Side-chain replacements in a minibinder against a DUF4279 domain-containing protein

The target is a DUF4279 domain-containing protein from Hyphomicrobiales: MPDIARTTISLRITGDALDPEEITRLLGIEPTRCTCKGDVRRIASGREVIAQVGSWVLSADTPDGLNAGIVALLGRLPDDPAVWRDLNESYRCDMFCGLFMQDSNEGAELQPQVLSMLGDRGLRLELDIYCCPD

The starting design is a minibinder of 69 residues: RRRRAELRYDPATRTDELLAASPGVRFRAAALDDDDGSALLERSFDAGKRVSLPSPDATYRLQIVFVDD

Co-folded model of the target and the binder:
């Protein structure tokens, strides 16, 4: 029986001096969300949260699983090594993956192609793993 | 229960490095036989350890294994 694990992925670029419009221009695609350092947001408790760092985030669905999702997301972006080198010189760049696993699931697979694509682009792989034990 | 891990793969040296992990997370790197999926080479590593992959022609899988205490 196929695994019903749910996954979410986001490309994240963060940095103190990050200008989201510049990142959008370099990558040729609008982000799902972005923040400049110093932006203020009021949360439900009434407290203010001040963005401690600028961020540019592009999230994607993974209908065909984690590996296919990462390949598809990166395929929408430039593959020019100079672009990724420039980003990594100025910012922290990572692929954030939320993994929601069934109790019987022992793990998740990362294919060689995916690992190479992440490494070629200087992207750290960050996994946020949720097990829902009963 | 929420667990976290951070990995980096260096394609030039073909090594995986686990940079940070919550307790109860282990990683296995395995090369798999193309015909039947059996493991040709298995290695396990903890935080701060490196794993060399087999040749680029081998199928490779990095498996995340949860360990409860």
């Amino acid at each position: 029986m196929p695994d019903i694990a749910r996954t979410t992925i986001s490309l994240r670029i963060t940095g103190d001096a990050l200008d989201p419009e510049e990142i959008t221009r370099l990558l040729g695609i609008e982000p799902t969300r972005c923040t400049c350092k110093g932006d203020v947001r009021r949360i439900a408790s009434g407290r203010e949260v001040i963005a401690q760092v600028g961020s540019w985030v592009l999230s994607a669905d993974t209908p065909d699983g984690l590996n296919a999702g990462i390949v598809a997301l990166l395929g929408r972006l430039p593959d020019d090594p100079a672009v990724w080198r420039d980003l990594n010189e100025s910012y922290r760049c990572d692929m954030f993956c939320g993994l929601f696993m069934q109790d019987s699931n022992e793990g998740a697979e990362l294919q060689p192609q995916v690992l190479s694509m992440l490494g070629d682009r200087g992207l750290r792989l960050e996994l946020d793993i949720y097990c829902c034990p009963d | 229960r929420r667990r976290r891990a951070e990995l980096r793969y260096d394609p030039a040296t073909r090594t995986d490095e686990l940079l940070a992990a919550s307790p109860g997370v282990r990683f296995r790197a395995a090369a798999l036989d193309d015909d039947d999926g059996s493991a040709l080479l298995e290695r396990s590593f903890d935080a701060g350890k490196r794993v060399s992959l087999p040749s680029p022609d081998a199928t490779y899988r990095l498996q995340i294994v949860f360990v409860d205490d």

The site offers two strands for backbone pairing. Binder R3, A5 and L7, in strand 1, hydrogen-bond to target I129, L127 and L125, while binder L62 and I64, in strand 6, pair with target L110 and A108. At one end, binder Y9, P11 and Y60 meet the target helix bearing L115, S116 and G119; at the other, binder F66 covers target M101, I129 and C131. The target's E109, R124, E126 and D128 add charge to this largely hydrophobic surface. All structures and changes in binding described here come from computation, not measurement.

The first mutant carries L7K and L19K, and its predicted binding deteriorates. Binder L7 lies against target L125 and L127, whereas binder L19 only grazes target R124. The mutant has no reliable bound model, but a charge among the leucines is the likelier problem.

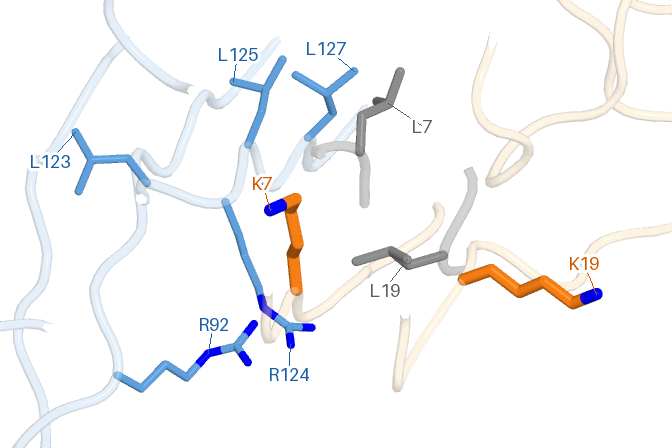
L7K and L19K near target R124, L125 and L127, with old side chains gray, new ones orange and target residues blue. The close-ups each come from a single predicted structure, whose polar contacts are dashed; only those that persist from model to model count as bonds in the text.

Computationally, the binder carrying I64E binds very unfavorably compared with the running best, still the starting design. Binder I64 rests on target L127 while its backbone pairs with target A108. No dependable pose emerges with glutamate, probably because the replacement removes hydrophobic packing and asks a carboxylate to give up its water in a nonpolar setting.

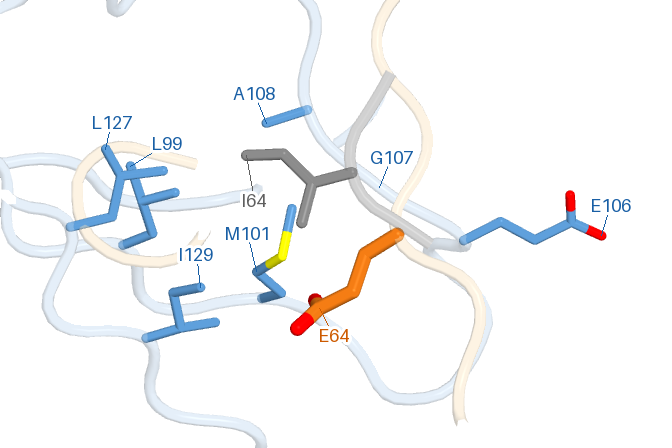
I64E among target M101, A108, L127 and I129.

Carrying V65R and F66T, the modelled complex appears more stable than the running best. Binder V65 brushes target E106, and the longer arginine also skims N105 and G107, where the nearby acid may suit its charge. Binder T66 keeps the contact with target I129 but gives up M101 and C131. Elsewhere, binder T59 and L62 reach target P112 and L115 respectively, and binder D68 gains a backbone hydrogen bond to target N105. Neither replacement can be credited alone, and both are carried forward.

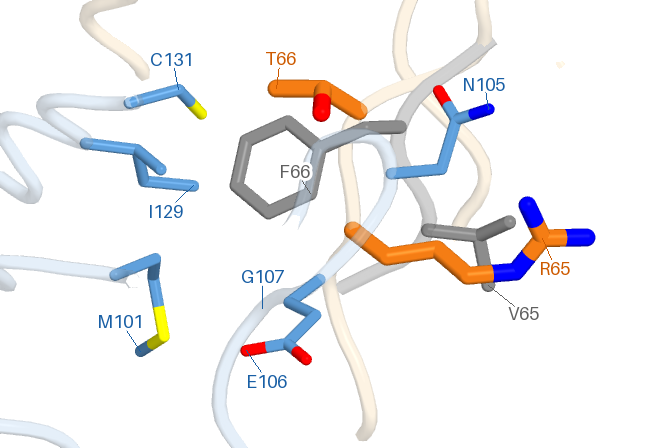
V65R and F66T with target M101, N105, E106, I129 and C131.

In the Y60P mutant, the binder's predicted hold on the target is much stronger. Both residues contact target L115, so that contact does not explain the gain. Binder Y9 settles against target L115 and S116, binder E6 trades salt bridges with target R92 and R124 for packing against E126, and binder L62 loses its side-chain contact with target L110. Proline's compact, constrained ring may alter how the binder seats itself. This mutant becomes the running best.

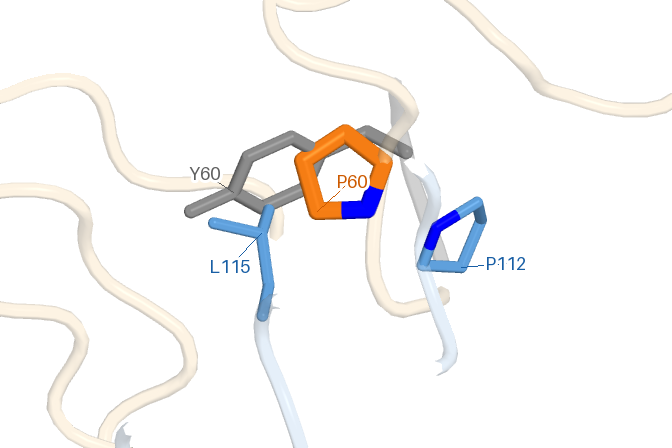
Y60P beside target P112 and L115.

Once L7T, Y9W and D68T are introduced, the binder is expected to bind far more loosely. In the running best, binder L7 lies on target L125, Y9 leans on the target helix, and D68 hydrogen-bonds to target S104 and N105. Threonine offers less hydrophobic surface than leucine, and tryptophan may crowd the helix, but the mutant cannot be placed reliably enough to tell.

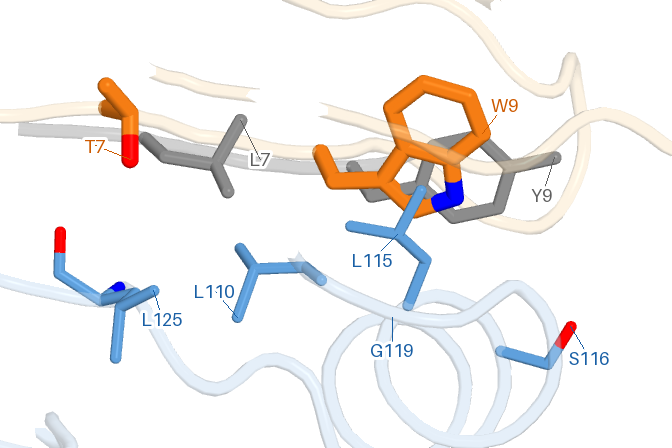
L7T and Y9W near target L115, S116, G119 and L125.

Of the running best and the L62V mutant, neither is predicted to be clearly the better binder. Valine preserves the backbone hydrogen bond to target L110 and the contact with L115, although binder L7 loses its packing against target L125. A smaller aliphatic side chain seems adequate here, but L62 stays.

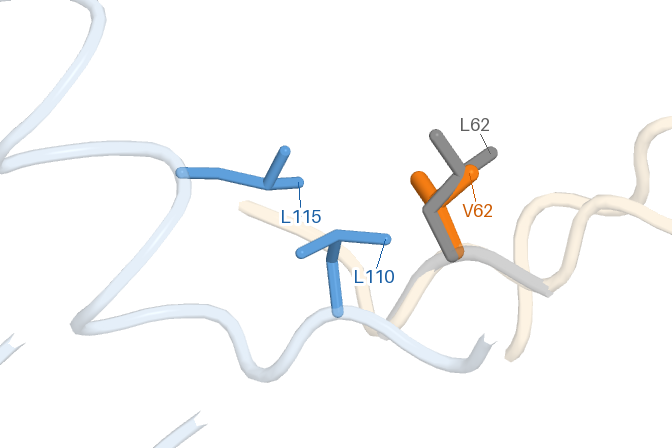
L62V beside target L110 and L115.

After F27Y, L62M and R65E, predicted binding deteriorates sharply. Beforehand, binder F27 just reaches target I129, L62 contacts target L115, and R65 lies near target E106. The new contacts are uncertain. Glutamate could repel E106, while the added hydroxyl and the flexible methionine might fit the hydrophobic surface less well.

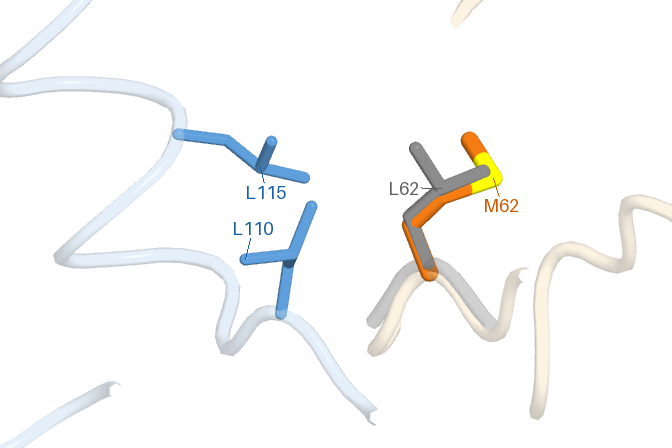
L62M beside target L110 and L115.

Computationally, the binder carrying R3V binds comparably to the running best. The backbone hydrogen bond to target I129 survives, and valine adds side-chain packing there. Binder R1 and T66 also gain hydrogen bonds to target C131 and E106. These additions bring no clear advantage, suggesting that position 3 serves mainly through its backbone, and R3 is retained.

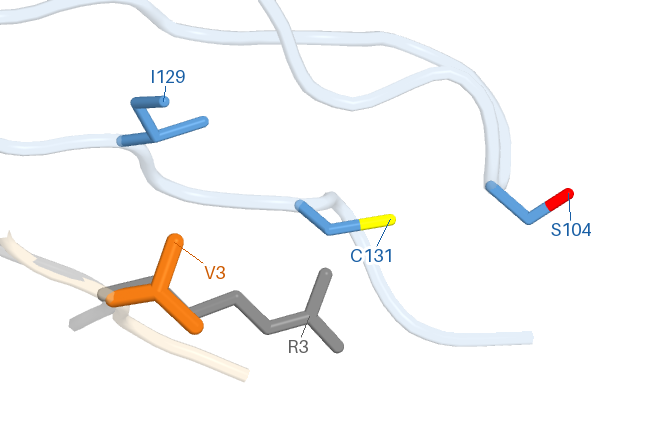
R3V with target S104, I129 and C131.

Carrying L7F and R61F, the modelled complex appears far less stable than the running best. Binder F7 keeps both backbone and side-chain contact with target L125. Binder F61 still lies against target E109 but cannot form arginine's salt bridge. Binder E6 regains its bridges to target R92 and R124, while binder D34 leaves target P112. The lost charge pair at E109, excess bulk at position 7, or both could account for the decline.

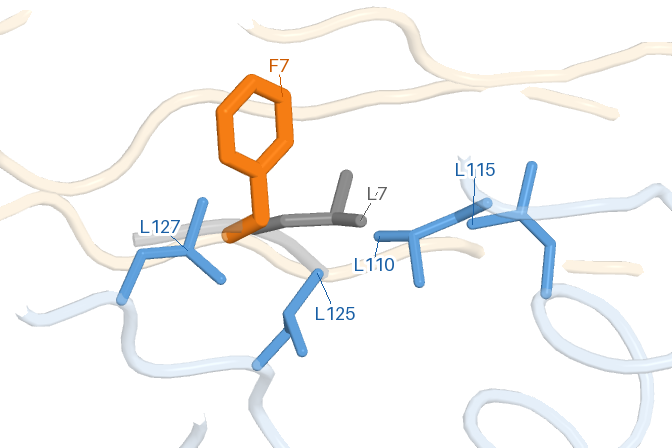
L7F among target L110, L115, L125 and L127.

In the mutant with R8V, Y9A and T66F, the predicted hold on the target is much weaker. Valine removes a positive charge near target R124, which should be harmless, but alanine deletes the ring that covers target L115 and S116. Phenylalanine also reverses part of an earlier favorable pair. With no trustworthy pose, either of these latter two replacements remains a plausible cause.

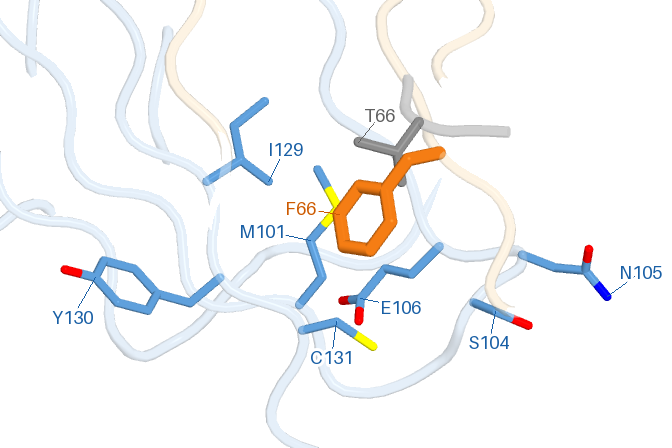
T66F near target M101, N105, I129 and C131.

Once R8V, P60Y and T66P are introduced, the binder is expected to bind about as before. Binder V8 only grazes target R124, Y60 maintains contact with target L115, and P66 rests on target I129. Binder Y9 and P11 lose their packing against the target helix, while binder R3 gains hydrogen bonds to the target backbone at S104 and I129, and binder L62 again lies against target L110. Since Y60P alone is a large predicted gain, the other replacements may offset its reversal. The running best is unchanged.

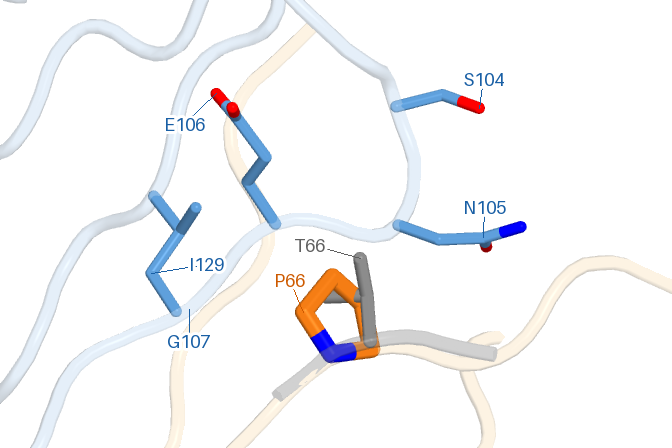
T66P near target N105, E106 and I129.

Between the running best and the mutant with P11T and T66Q, the better predicted binder is by far the running best. Binder P11 sits against target G119, where the absence of a side chain allows a close approach, and binder T66 lightly touches target N105, E106 and I129. Losing proline may loosen the loop, and glutamine may fit poorly, though the mutant's placement is too uncertain to show either.

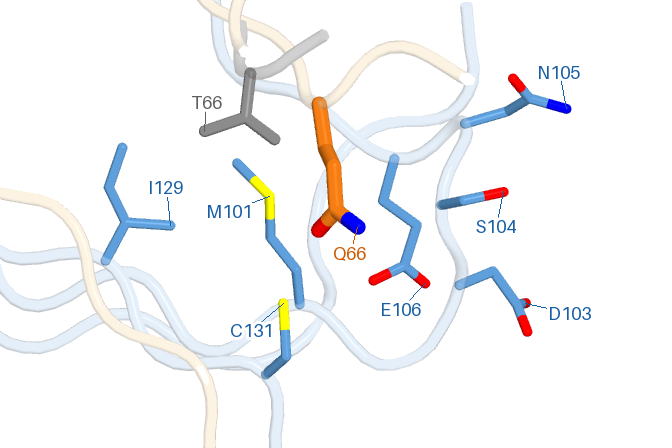
T66Q near target M101, N105, E106 and I129.

After R4Y, L7F and P11T, predicted binding deteriorates greatly. Tyrosine cannot reproduce the salt bridge from binder R4 to target D128, and the other replacements alter the residues facing target L125 and G119. No reliable complex is obtained. L7F and P11T each recur in a poor mutant, but neither is tested alone.

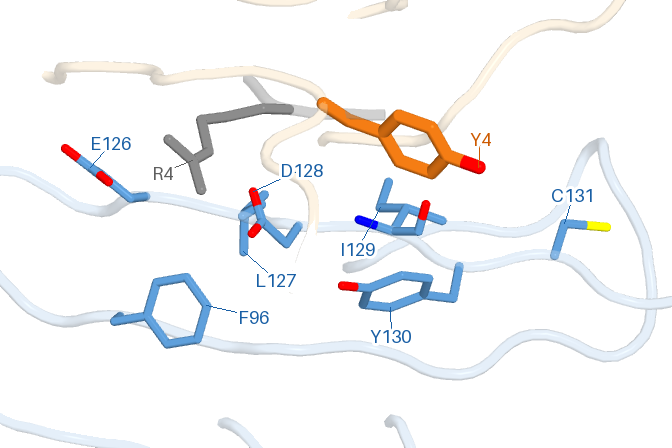
R4Y with target E126, D128 and Y130.

Computationally, the binder carrying R4Y and D34Q binds very unfavorably compared with the running best. Binder R4 again gives up the charge that complements target D128, this time with L7 and P11 intact. That loss is a reasonable suspect, but binder D34 contacts target P112, and without a credible pose its share cannot be separated.

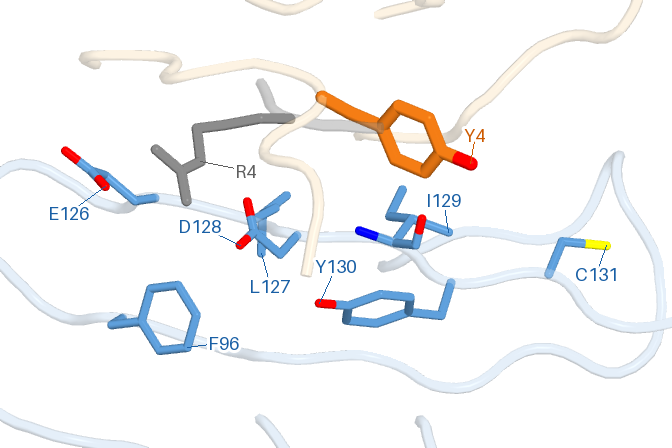
R4Y near target F96, E126, D128 and Y130.

Carrying R8I, L32F and I64V, the complex is predicted to be far less stable than the running best. Binder R8 lies near the like charge of target R124, L32 scarcely meets target E109, and I64 rests on target L127. Shortening isoleucine may leave a gap, or the new phenylalanine may be hard to accommodate. The mutant's contacts are unresolved, so the cause stays open.

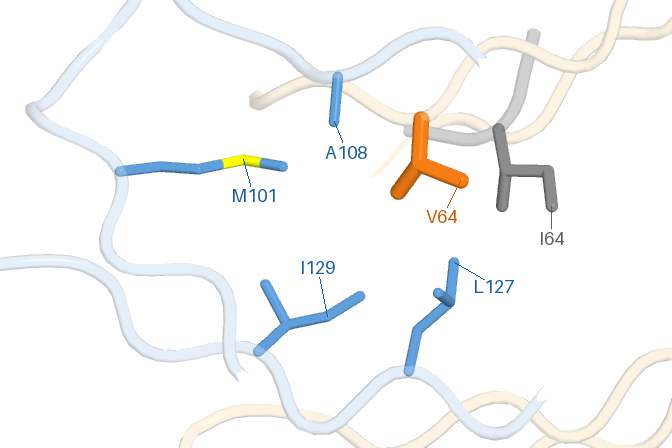
I64V among target M101, A108, L127 and I129.

In the mutant with R2T and R4G, the computed hold on the target is much weaker. Both binder arginines form salt bridges with target D128, and R2 also lies along target Y130. No convincing pose remains after their removal. The likely cost is an unpartnered D128, perhaps compounded by glycine's low tendency to form a strand.

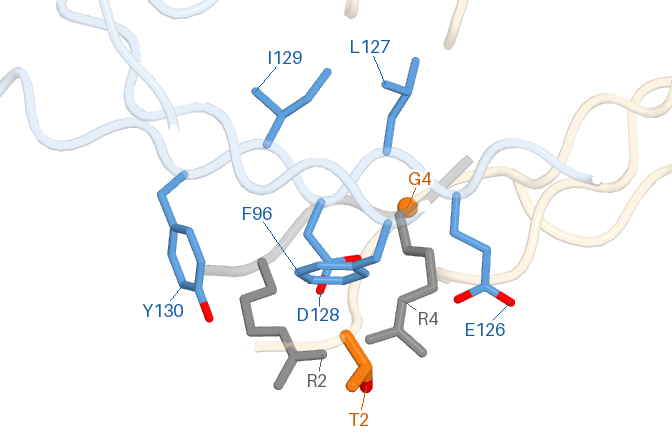
R2T and R4G with target E126, D128 and Y130.

Once R1N, R8D and P60L are introduced, the binder is predicted to bind more tightly. Binder position 1 goes from glancing contacts to no steady contact. Binder D8 turns a like-charge encounter with target R124 into a salt bridge, and binder E6 bridges to the same arginine. The pose also shifts: binder L60 lies on target L110, where proline met L115, and takes over the backbone pairing previously made by binder L62. Binder A5 gains packing against target L127, while binder R4 and D34 lose theirs against target D128 and P112. Both the charge reversal and the new strand register may contribute, and all three replacements are kept.

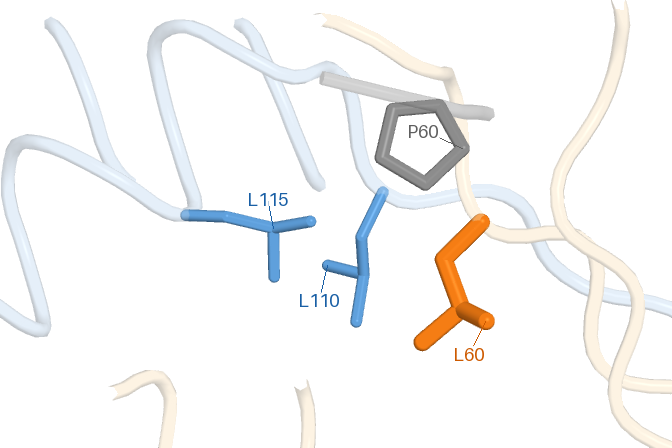
P60L beside target L110 and L115.

This mutant is the best design overall and is predicted to bind far better than the start, from which it differs by R1N, R8D, Y60L, V65R and F66T: NRRRAELDYDPATRTDELLAASPGVRFRAAALDDDDGSALLERSFDAGKRVSLPSPDATLRLQIRTVDD

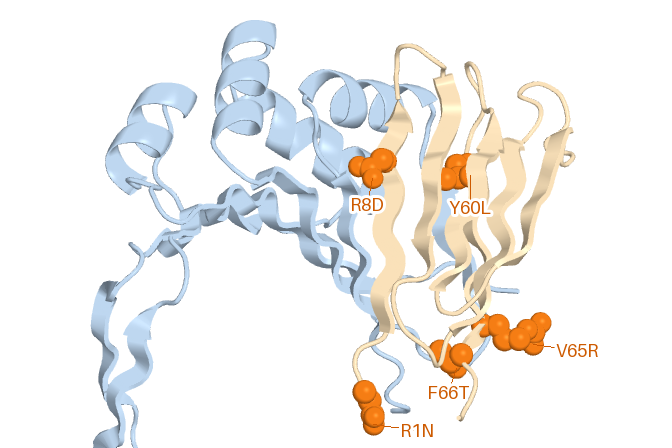
The final complex, with the target pale blue, the binder pale orange and side chains that differ from the start as orange spheres.

The predictions favor a binder that pairs with both target strands. In the confidently modelled final interface, binder positions 3, 5 and 7 pair with target I129, L127 and L125, and positions 60, 62, 64 and 66 with target L110, A108, E106 and S104. Aliphatic side chains at binder positions 7, 60 and 64 cover the hydrophobic surface, with Y9 and P11 against the target helix and a small threonine at 66. In the earlier pose, proline also suits position 60, and valine is tolerated at 3 and 62.

Around this core, the predictions favor complementary charges: acidic binder residues at 6 and 8 for target R124, arginine at 2 and possibly 4 for target D128, and arginine at 61 for target E109 and D3. The clearest thing to avoid is glutamate at binder position 64. With less certainty, since the evidence comes from combined replacements, the predictions also disfavor polar or aromatic residues at 7, replacing Y9 or P11, and removing the arginines that face the target's acids.